Scientist: What is the target?

Colleague: Holo-[acyl-carrier-protein] synthase from Actinomycetes, or possibly one domain of it. The site combines aromatic and charged residues on helices with neighbouring loops and a little strand.

Scientist: The target sequence is MTRLGVDVLGVDELSALLNRPWFRRFVYAEEEIATAADFGPTRAQEFLAGRFAGKEAVIKVLRLGVRAGVTPAQIAILRDPDGFPSVRLRGGAALRAAQLNIGAVHLSLAHKGNLVVAVAVATDAAEL

And the starting design, a 71-residue minibinder, is EKVELTDDEVDRLLDNGEYAPFRFILRSSGSLSFAFYSPEDKKYAELQVDKDGKVFLYESKDPDDLSFFRD

Modelled complex:
Amino acid sequence: MTRLGVDVLGVDELSALLNRPWFRRFVYAEEEIATAADFGPTRAQEFLAGRFAGKEAVIKVLRLGVRAGVTPAQIAILRDPDGFPSVRLRGGAALRAAQLNIGAVHLSLAHKGNLVVAVAVATDAAEL
Amino acid sequence: EKVELTDDEVDRLLDNGEYAPFRFILRSSGSLSFAFYSPEDKKYAELQVDKDGKVFLYESKDPDDLSFFRD
Repeated sequence: MTRLGVDVLGVDELSALLNRPWFRRFVYAEEEIATAADFGPTRAQEFLAGRFAGKEAVIKVLRLGVRAGVTPAQIAILRDPDGFPSVRLRGGAALRAAQLNIGAVHLSLAHKGNLVVAVAVATDAAEL
Repeated sequence: EKVELTDDEVDRLLDNGEYAPFRFILRSSGSLSFAFYSPEDKKYAELQVDKDGKVFLYESKDPDDLSFFRD
């Protein structure tokens, strides 16, 4: 079974929130914050907005019910060795993926002007 | 129904473990919502951030009262 999620976000839509400690702690994985800290302010904002759009796309793939217990920080969007986004699910997000028999979640981001678009695709775990 | 929260109040809400987050959405209006459910109290909460960065809490036992089910 193939599952899809799509999200679109204006890069500046999070500007009032990105520096607030509760927002960073609730929304972002430690690695995402560390990566953004290496950038200047404009690039950091674009990067973190892109990661948020990615998380929104991934959460649609997880088809969360009201009792799922998944935070955005549990959907870590890291960088592979080639610099492309790589999704790592943790905690409640990992548990939900296992419940759905999801083996991997793939993510692609595109930027145009002020917009970022995220597309997430899940593939099933290998059957035993 | 709507209660404005300070950042400290948001931190306490997120840290106390009473609410399980299950959805977040950025709306076309520019507001950001996080949806929570308390299985112990059988109630829903929505934390809504407006475009000026003010944070509001809505709580209800009826999910139809919260905007996150309406898109």

How do they meet?

Colleague: All structures and binding outcomes here come from computation, with nothing measured. The binder's first helix lies against target Trp22 and forms salt bridges with Arg20 and Arg25. Its strands cover target Phe26, Phe52, Ile59 and the loop around Val66.

Scientist: What happens with F24N+V49I?

Colleague: Computed binding is essentially unchanged, so the starting sequence remains the working design. On the binder's first strand, Asn24 gives up phenylalanine's packing against target Phe52, Lys55, Glu56, Ile59 and Pro72. Ile49, on the third strand, keeps target Leu17 but loses Trp22. The contacts don't explain why these losses cost so little.

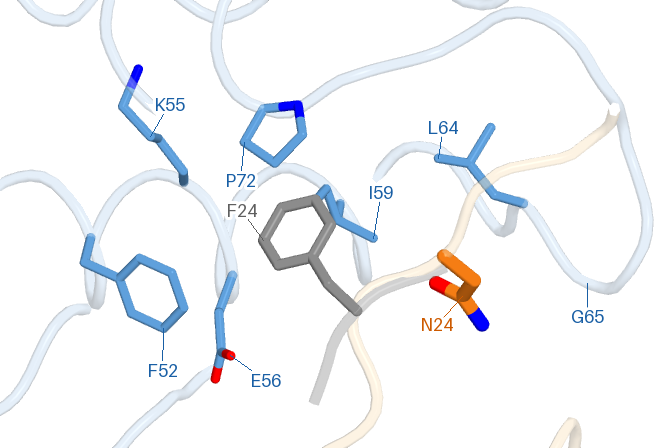
F24N near target Phe52, Ile59 and Pro72, with the old side chain gray, the new one orange and target residues blue. These views use one predicted model apiece and draw its polar contacts as dashes; the description keeps to bonds found in a majority of the models.

Scientist: And P21F+I25K+P63K?

Colleague: This candidate scores above the start and becomes the working design. On the first strand, Pro21 touched target Phe26, Val70 and Thr71 and made backbone hydrogen bonds. Phe21 gives up those bonds but reaches Ile59 and Pro72 while keeping Phe26. Binder Lys25 only grazes the target and Lys63 makes no lasting contact, so the ring's hydrophobic packing is a plausible cause, though not isolated.

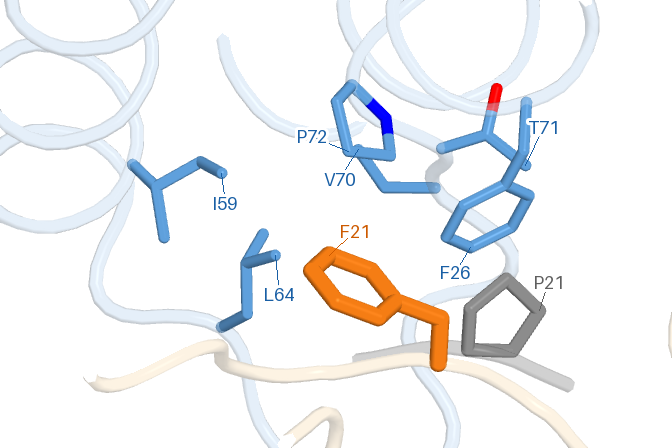
P21F beside target Phe26, Ile59 and Pro72.

Scientist: How does Y37W+V49L+K51M fare?

Colleague: Predicted affinity decreases, and the substitutions are dropped. Binder Trp37, on the second strand, meets target Val66 just as tyrosine did. Leu49 loses target Trp22, and Met51 loses a faint loop contact with Ala16. The added bulk finds no new partners, but no single substitution can be blamed.

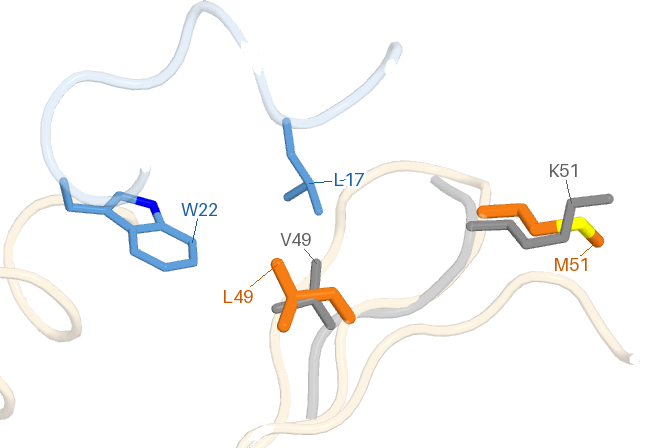
V49L and K51M, shown with target Leu17 and Trp22.

Scientist: What about F21I+F34Y?

Colleague: It scores below the working design, which stays. Binder Ile21 leaves target Phe26, Ile59 and Pro72 for Leu64, Arg67 and Val70. On the second strand, Tyr34 keeps target Phe23 and Phe26 but loses Trp22 and Val27; its hydroxyl may suit that greasy patch poorly.

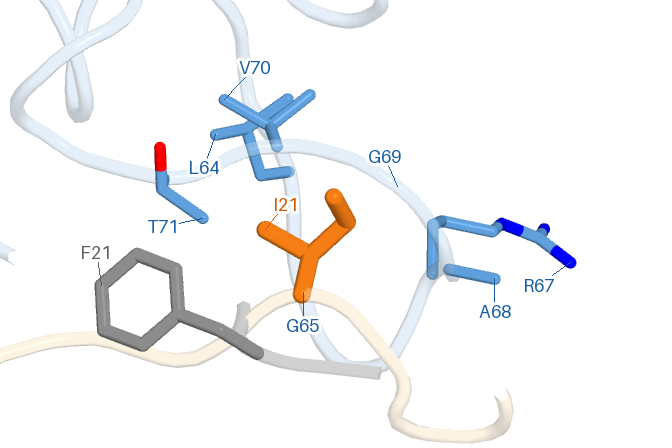
F21I with target Leu64, Arg67 and Val70.

Scientist: What does F24M do?

Colleague: The modelled interface improves, and Met24 is carried forward. It keeps phenylalanine's contacts with target Phe52, Lys55, Glu56 and Ile59 and adds Pro72, while binder Pro39 picks up target Arg67. A flexible hydrophobic chain may fit this partly charged pocket more easily than a rigid ring.

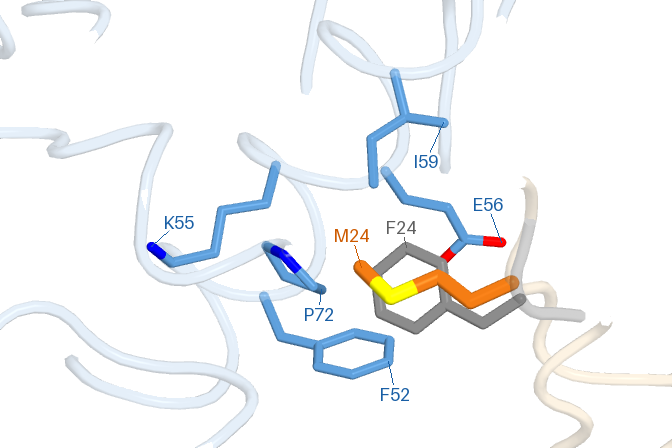
F24M among target Phe52, Lys55, Glu56, Ile59 and Pro72.

Scientist: And F21Y+F22V+Y44M?

Colleague: Computed binding goes down, so we keep the working design. Binder Tyr21 retains only target Leu64, and neighbouring Val22 moves from Val66 to Phe26 and Pro72. Met44, on the third strand, loses tyrosine's light touch on target Val66, and binder Tyr37 loses that residue too. New hydrogen bonds and a salt bridge to target Glu56 apparently don't compensate.

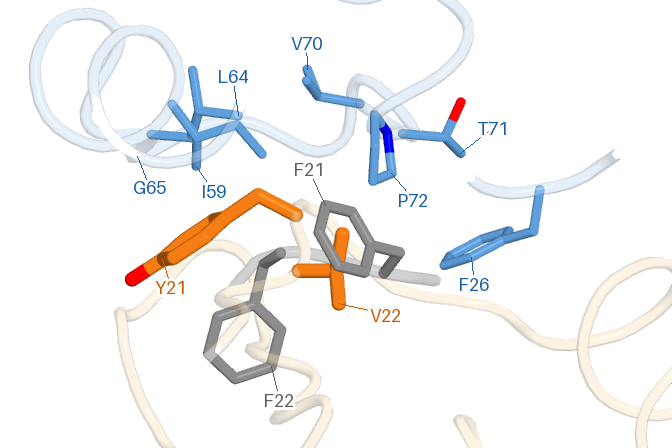
F21Y and F22V near target Phe26, Leu64 and Pro72.

Scientist: Where does L26M+Y37N+L47K land?

Colleague: Far below the working design, and it is set aside. Binder Met26, on the first strand, keeps target Leu9 and Glu13 and adds Leu14. Asn37 trades packing on target Val66 for contact and a backbone hydrogen bond with Gly65. Lys47, on the third strand, presses on target Trp22, which leucine only brushed. Replacing hydrophobic cover with polar groups could be the cost.

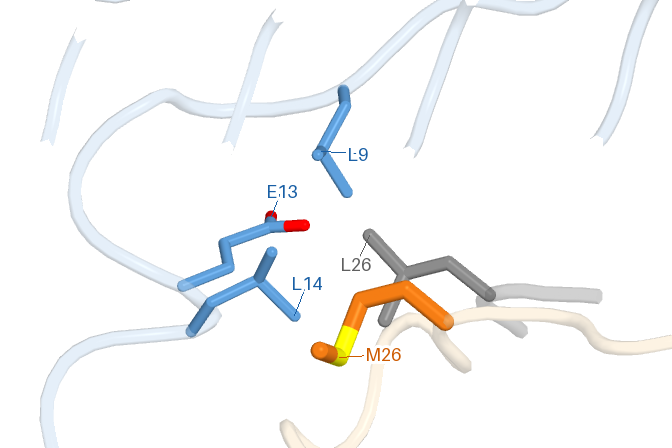
L26M beside target Leu9, Glu13 and Leu14.

Scientist: What comes of V10I+F56Y+F68I?

Colleague: Predicted affinity holds steady, and nothing is adopted. Ile10, on the binder's first helix, rests on target Trp22 as valine did, while positions 56 and 68 stay off the interface. Around that tryptophan, binder Val55 gains contact, Val49 loses it and Asp7 loses its hydrogen bond, changes that may offset each other.

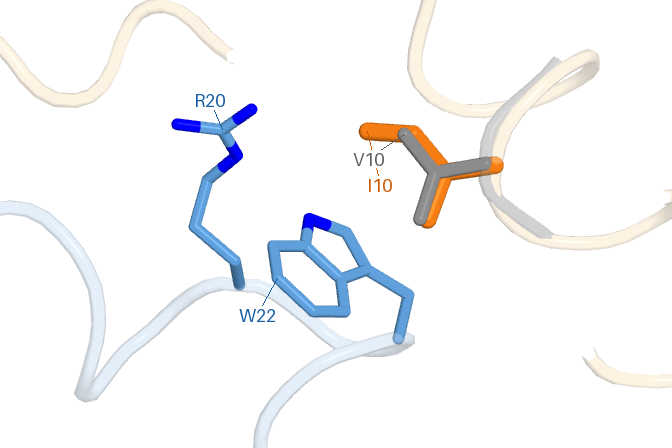
V10I with target Arg20 and Trp22.

Scientist: And D11E+R23A?

Colleague: The modelled interface is about as good as before, so the working design stands. Binder Glu11 loses aspartate's packing on target Trp22 but preserves the Arg25 salt bridge, which binder Asp15 joins. Either acid seems to serve. Position 23, on the first strand, only skims target Ile59 as arginine or alanine.

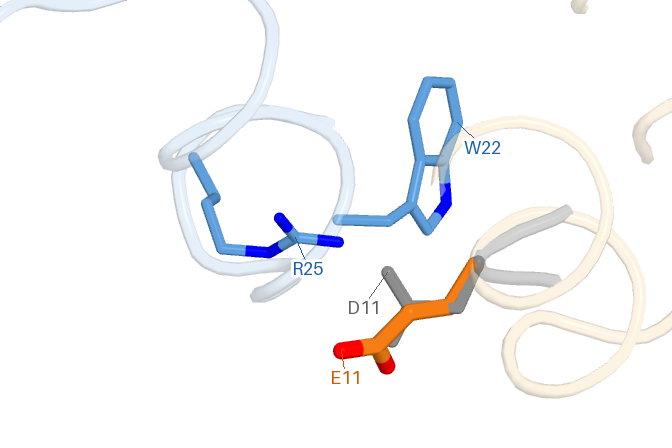
D11E with target Trp22 and Arg25.

Scientist: How about F21V+K51N?

Colleague: Predicted affinity decreases, and we leave both behind. Binder Val21 keeps target Pro72 and makes a backbone hydrogen bond to Val70, but loses Phe26, Ile59 and Leu64, probably for lack of reach. Binder Met24 also slips off target Lys55 and Ile59, and Asn51 loses lysine's marginal contact with Ala16.

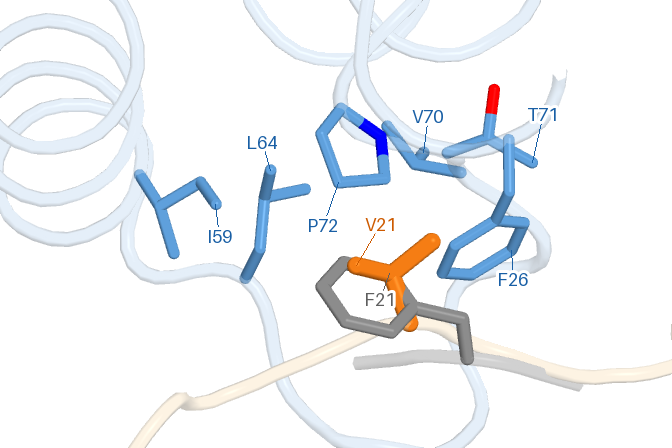
F21V near target Phe26, Ile59, Val70 and Pro72.

Scientist: What is the effect of L14E?

Colleague: Computed binding goes down sharply, so leucine stays. From the binder's first helix, it packed against both target Trp22 and Phe26; glutamate keeps only Phe26. The likely penalty is lost packing plus a charge drawn out of water against an aromatic surface.

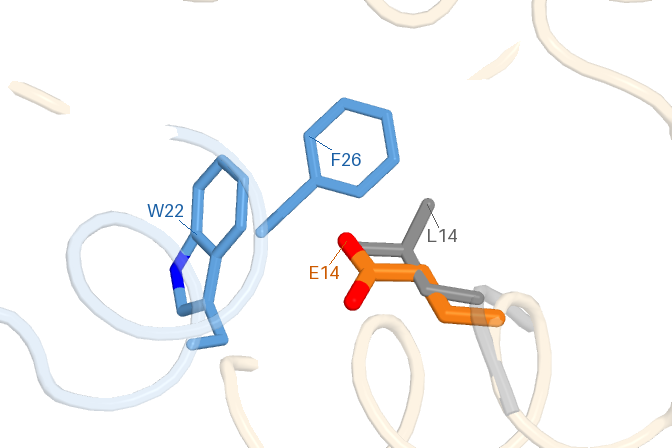
L14E beside target Trp22 and Phe26.

Scientist: And R23N+L32V?

Colleague: Predicted affinity increases, making this the working design. Binder Asn23 skims target Ile59 much as arginine did. Val32, on the second strand, keeps target Leu17 and Phe52 but loses Phe23, while binder Phe21 gains Thr71. Smaller side chains might let the strands settle, though the contacts offer no clear explanation.

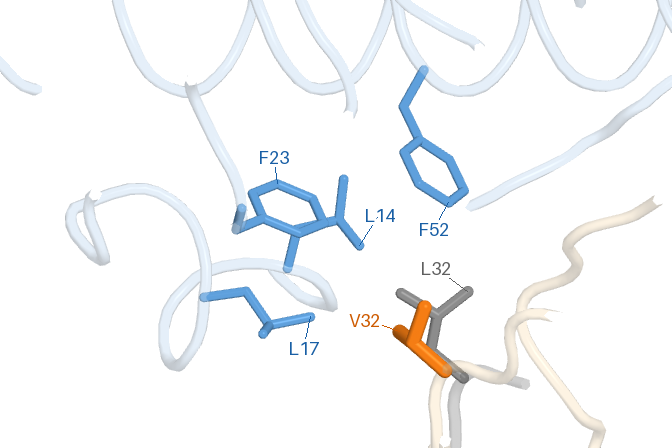
L32V with target Leu17, Phe23 and Phe52.

Scientist: What happens with L14A+Y37R?

Colleague: The modelled interface deteriorates badly, and neither is kept. Binder Ala14 reaches neither target Trp22 nor Phe26. Arg37 still lies against target Val66, but binder Tyr44 no longer does. Both substitutions may contribute, though the result fits the earlier sign that position 14 needs hydrophobic bulk.

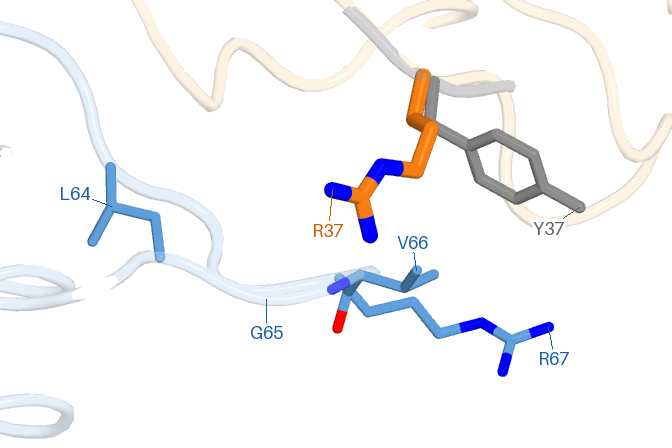
Y37R beside target Val66 and Arg67.

Scientist: How does A20L+R27L do?

Colleague: Computed binding goes up, and both first-strand substitutions join the working design. Ala20 hardly reached target Val66, whereas Leu20 packs against Arg67, perhaps along its hydrocarbon stem. Position 27 has no stable target contact before or after, and binder Phe34 gains target Phe52. The credit can't be divided between them.

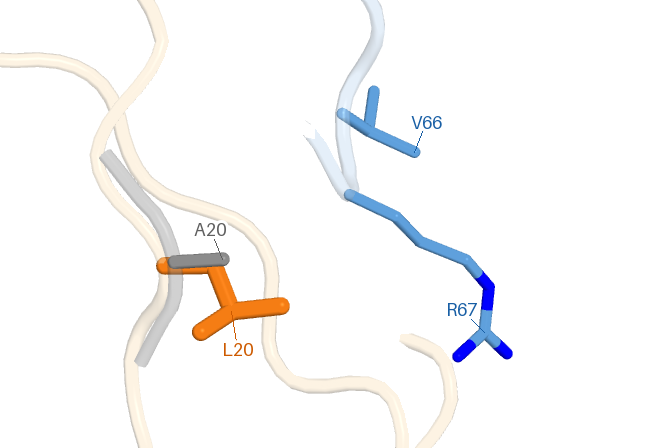
A20L with target Val66 and Arg67.

Scientist: And G53M?

Colleague: It scores about level with the working design, so glycine remains. On the binder's fourth strand, Met53 preserves the backbone hydrogen bond to target Arg20 and adds packing on Ala16 and Leu17. Extra contact brings no evident predicted gain here.

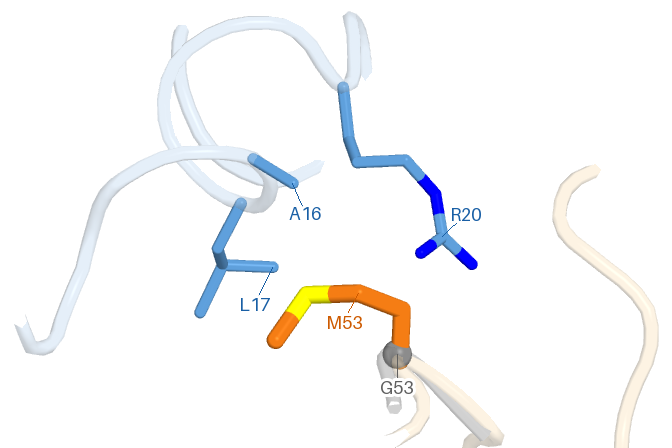
G53M near target Ala16, Leu17 and Arg20.

Scientist: What about V10S+N23K?

Colleague: Predicted affinity decreases steeply, and the candidate is discarded. Binder Ser10 still touches target Trp22, but offers a small polar group in place of valine's hydrophobic surface. Lys23 loses the slight contact with target Ile59, and binder Tyr44 loses Val66. Since position 23 has tolerated arginine, alanine and asparagine, serine is the likelier cause, though that is an inference.

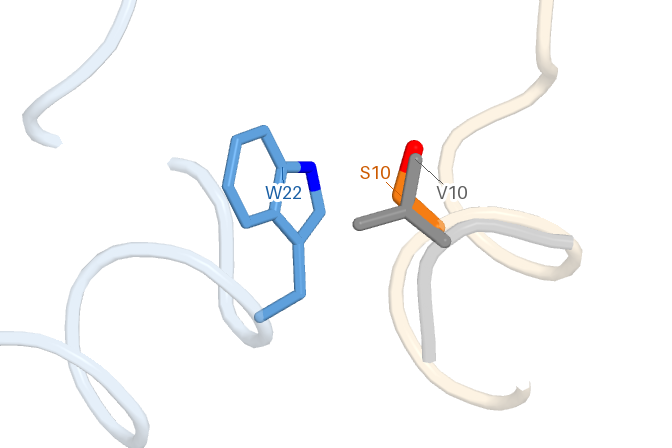
V10S against target Trp22.

Scientist: Which design is best overall?

Colleague: The one carrying A20L+P21F+R23N+F24M+I25K+R27L+L32V+P63K. It scores far above the start, with a confidently predicted interface. Its sequence is EKVELTDDEVDRLLDNGEYLFFNMKLLSSGSVSFAFYSPEDKKYAELQVDKDGKVFLYESKDKDDLSFFRD

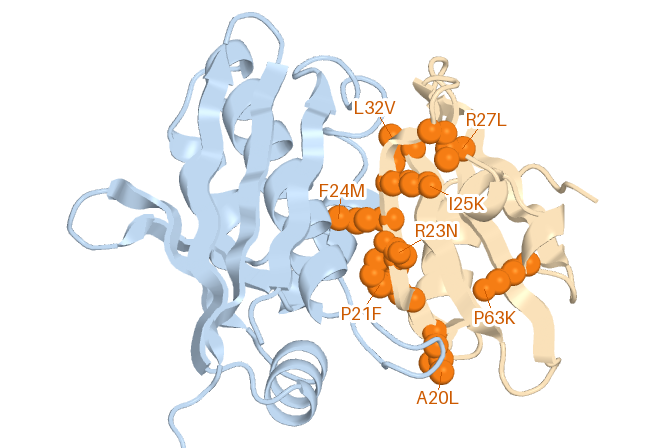
The final complex, with the target pale blue, the binder pale orange and side chains that differ from the start as orange spheres.

Scientist: So what does this target want from a binder?

Colleague: The predictions favor hydrophobic cover over target Trp22 and Phe26, from binder Leu14, Phe34 and valine or isoleucine at 10, with acids at 7 and 11 pairing with target Arg20 and Arg25. They favor phenylalanine at binder position 21, spanning target Phe26, Ile59 and Pro72, and flexible methionine at 24 beside it. The best design also has binder Val32 on target Leu17 and Phe52, Leu20 on Arg67, and aromatics at 22, 37 and 44 around Val66, though none of these is tested alone.

They argue most clearly against a negative charge at binder position 14. Candidates that shrink that residue, make 10 polar, or replace Phe21 or Tyr37 also score lower, though always with other substitutions present.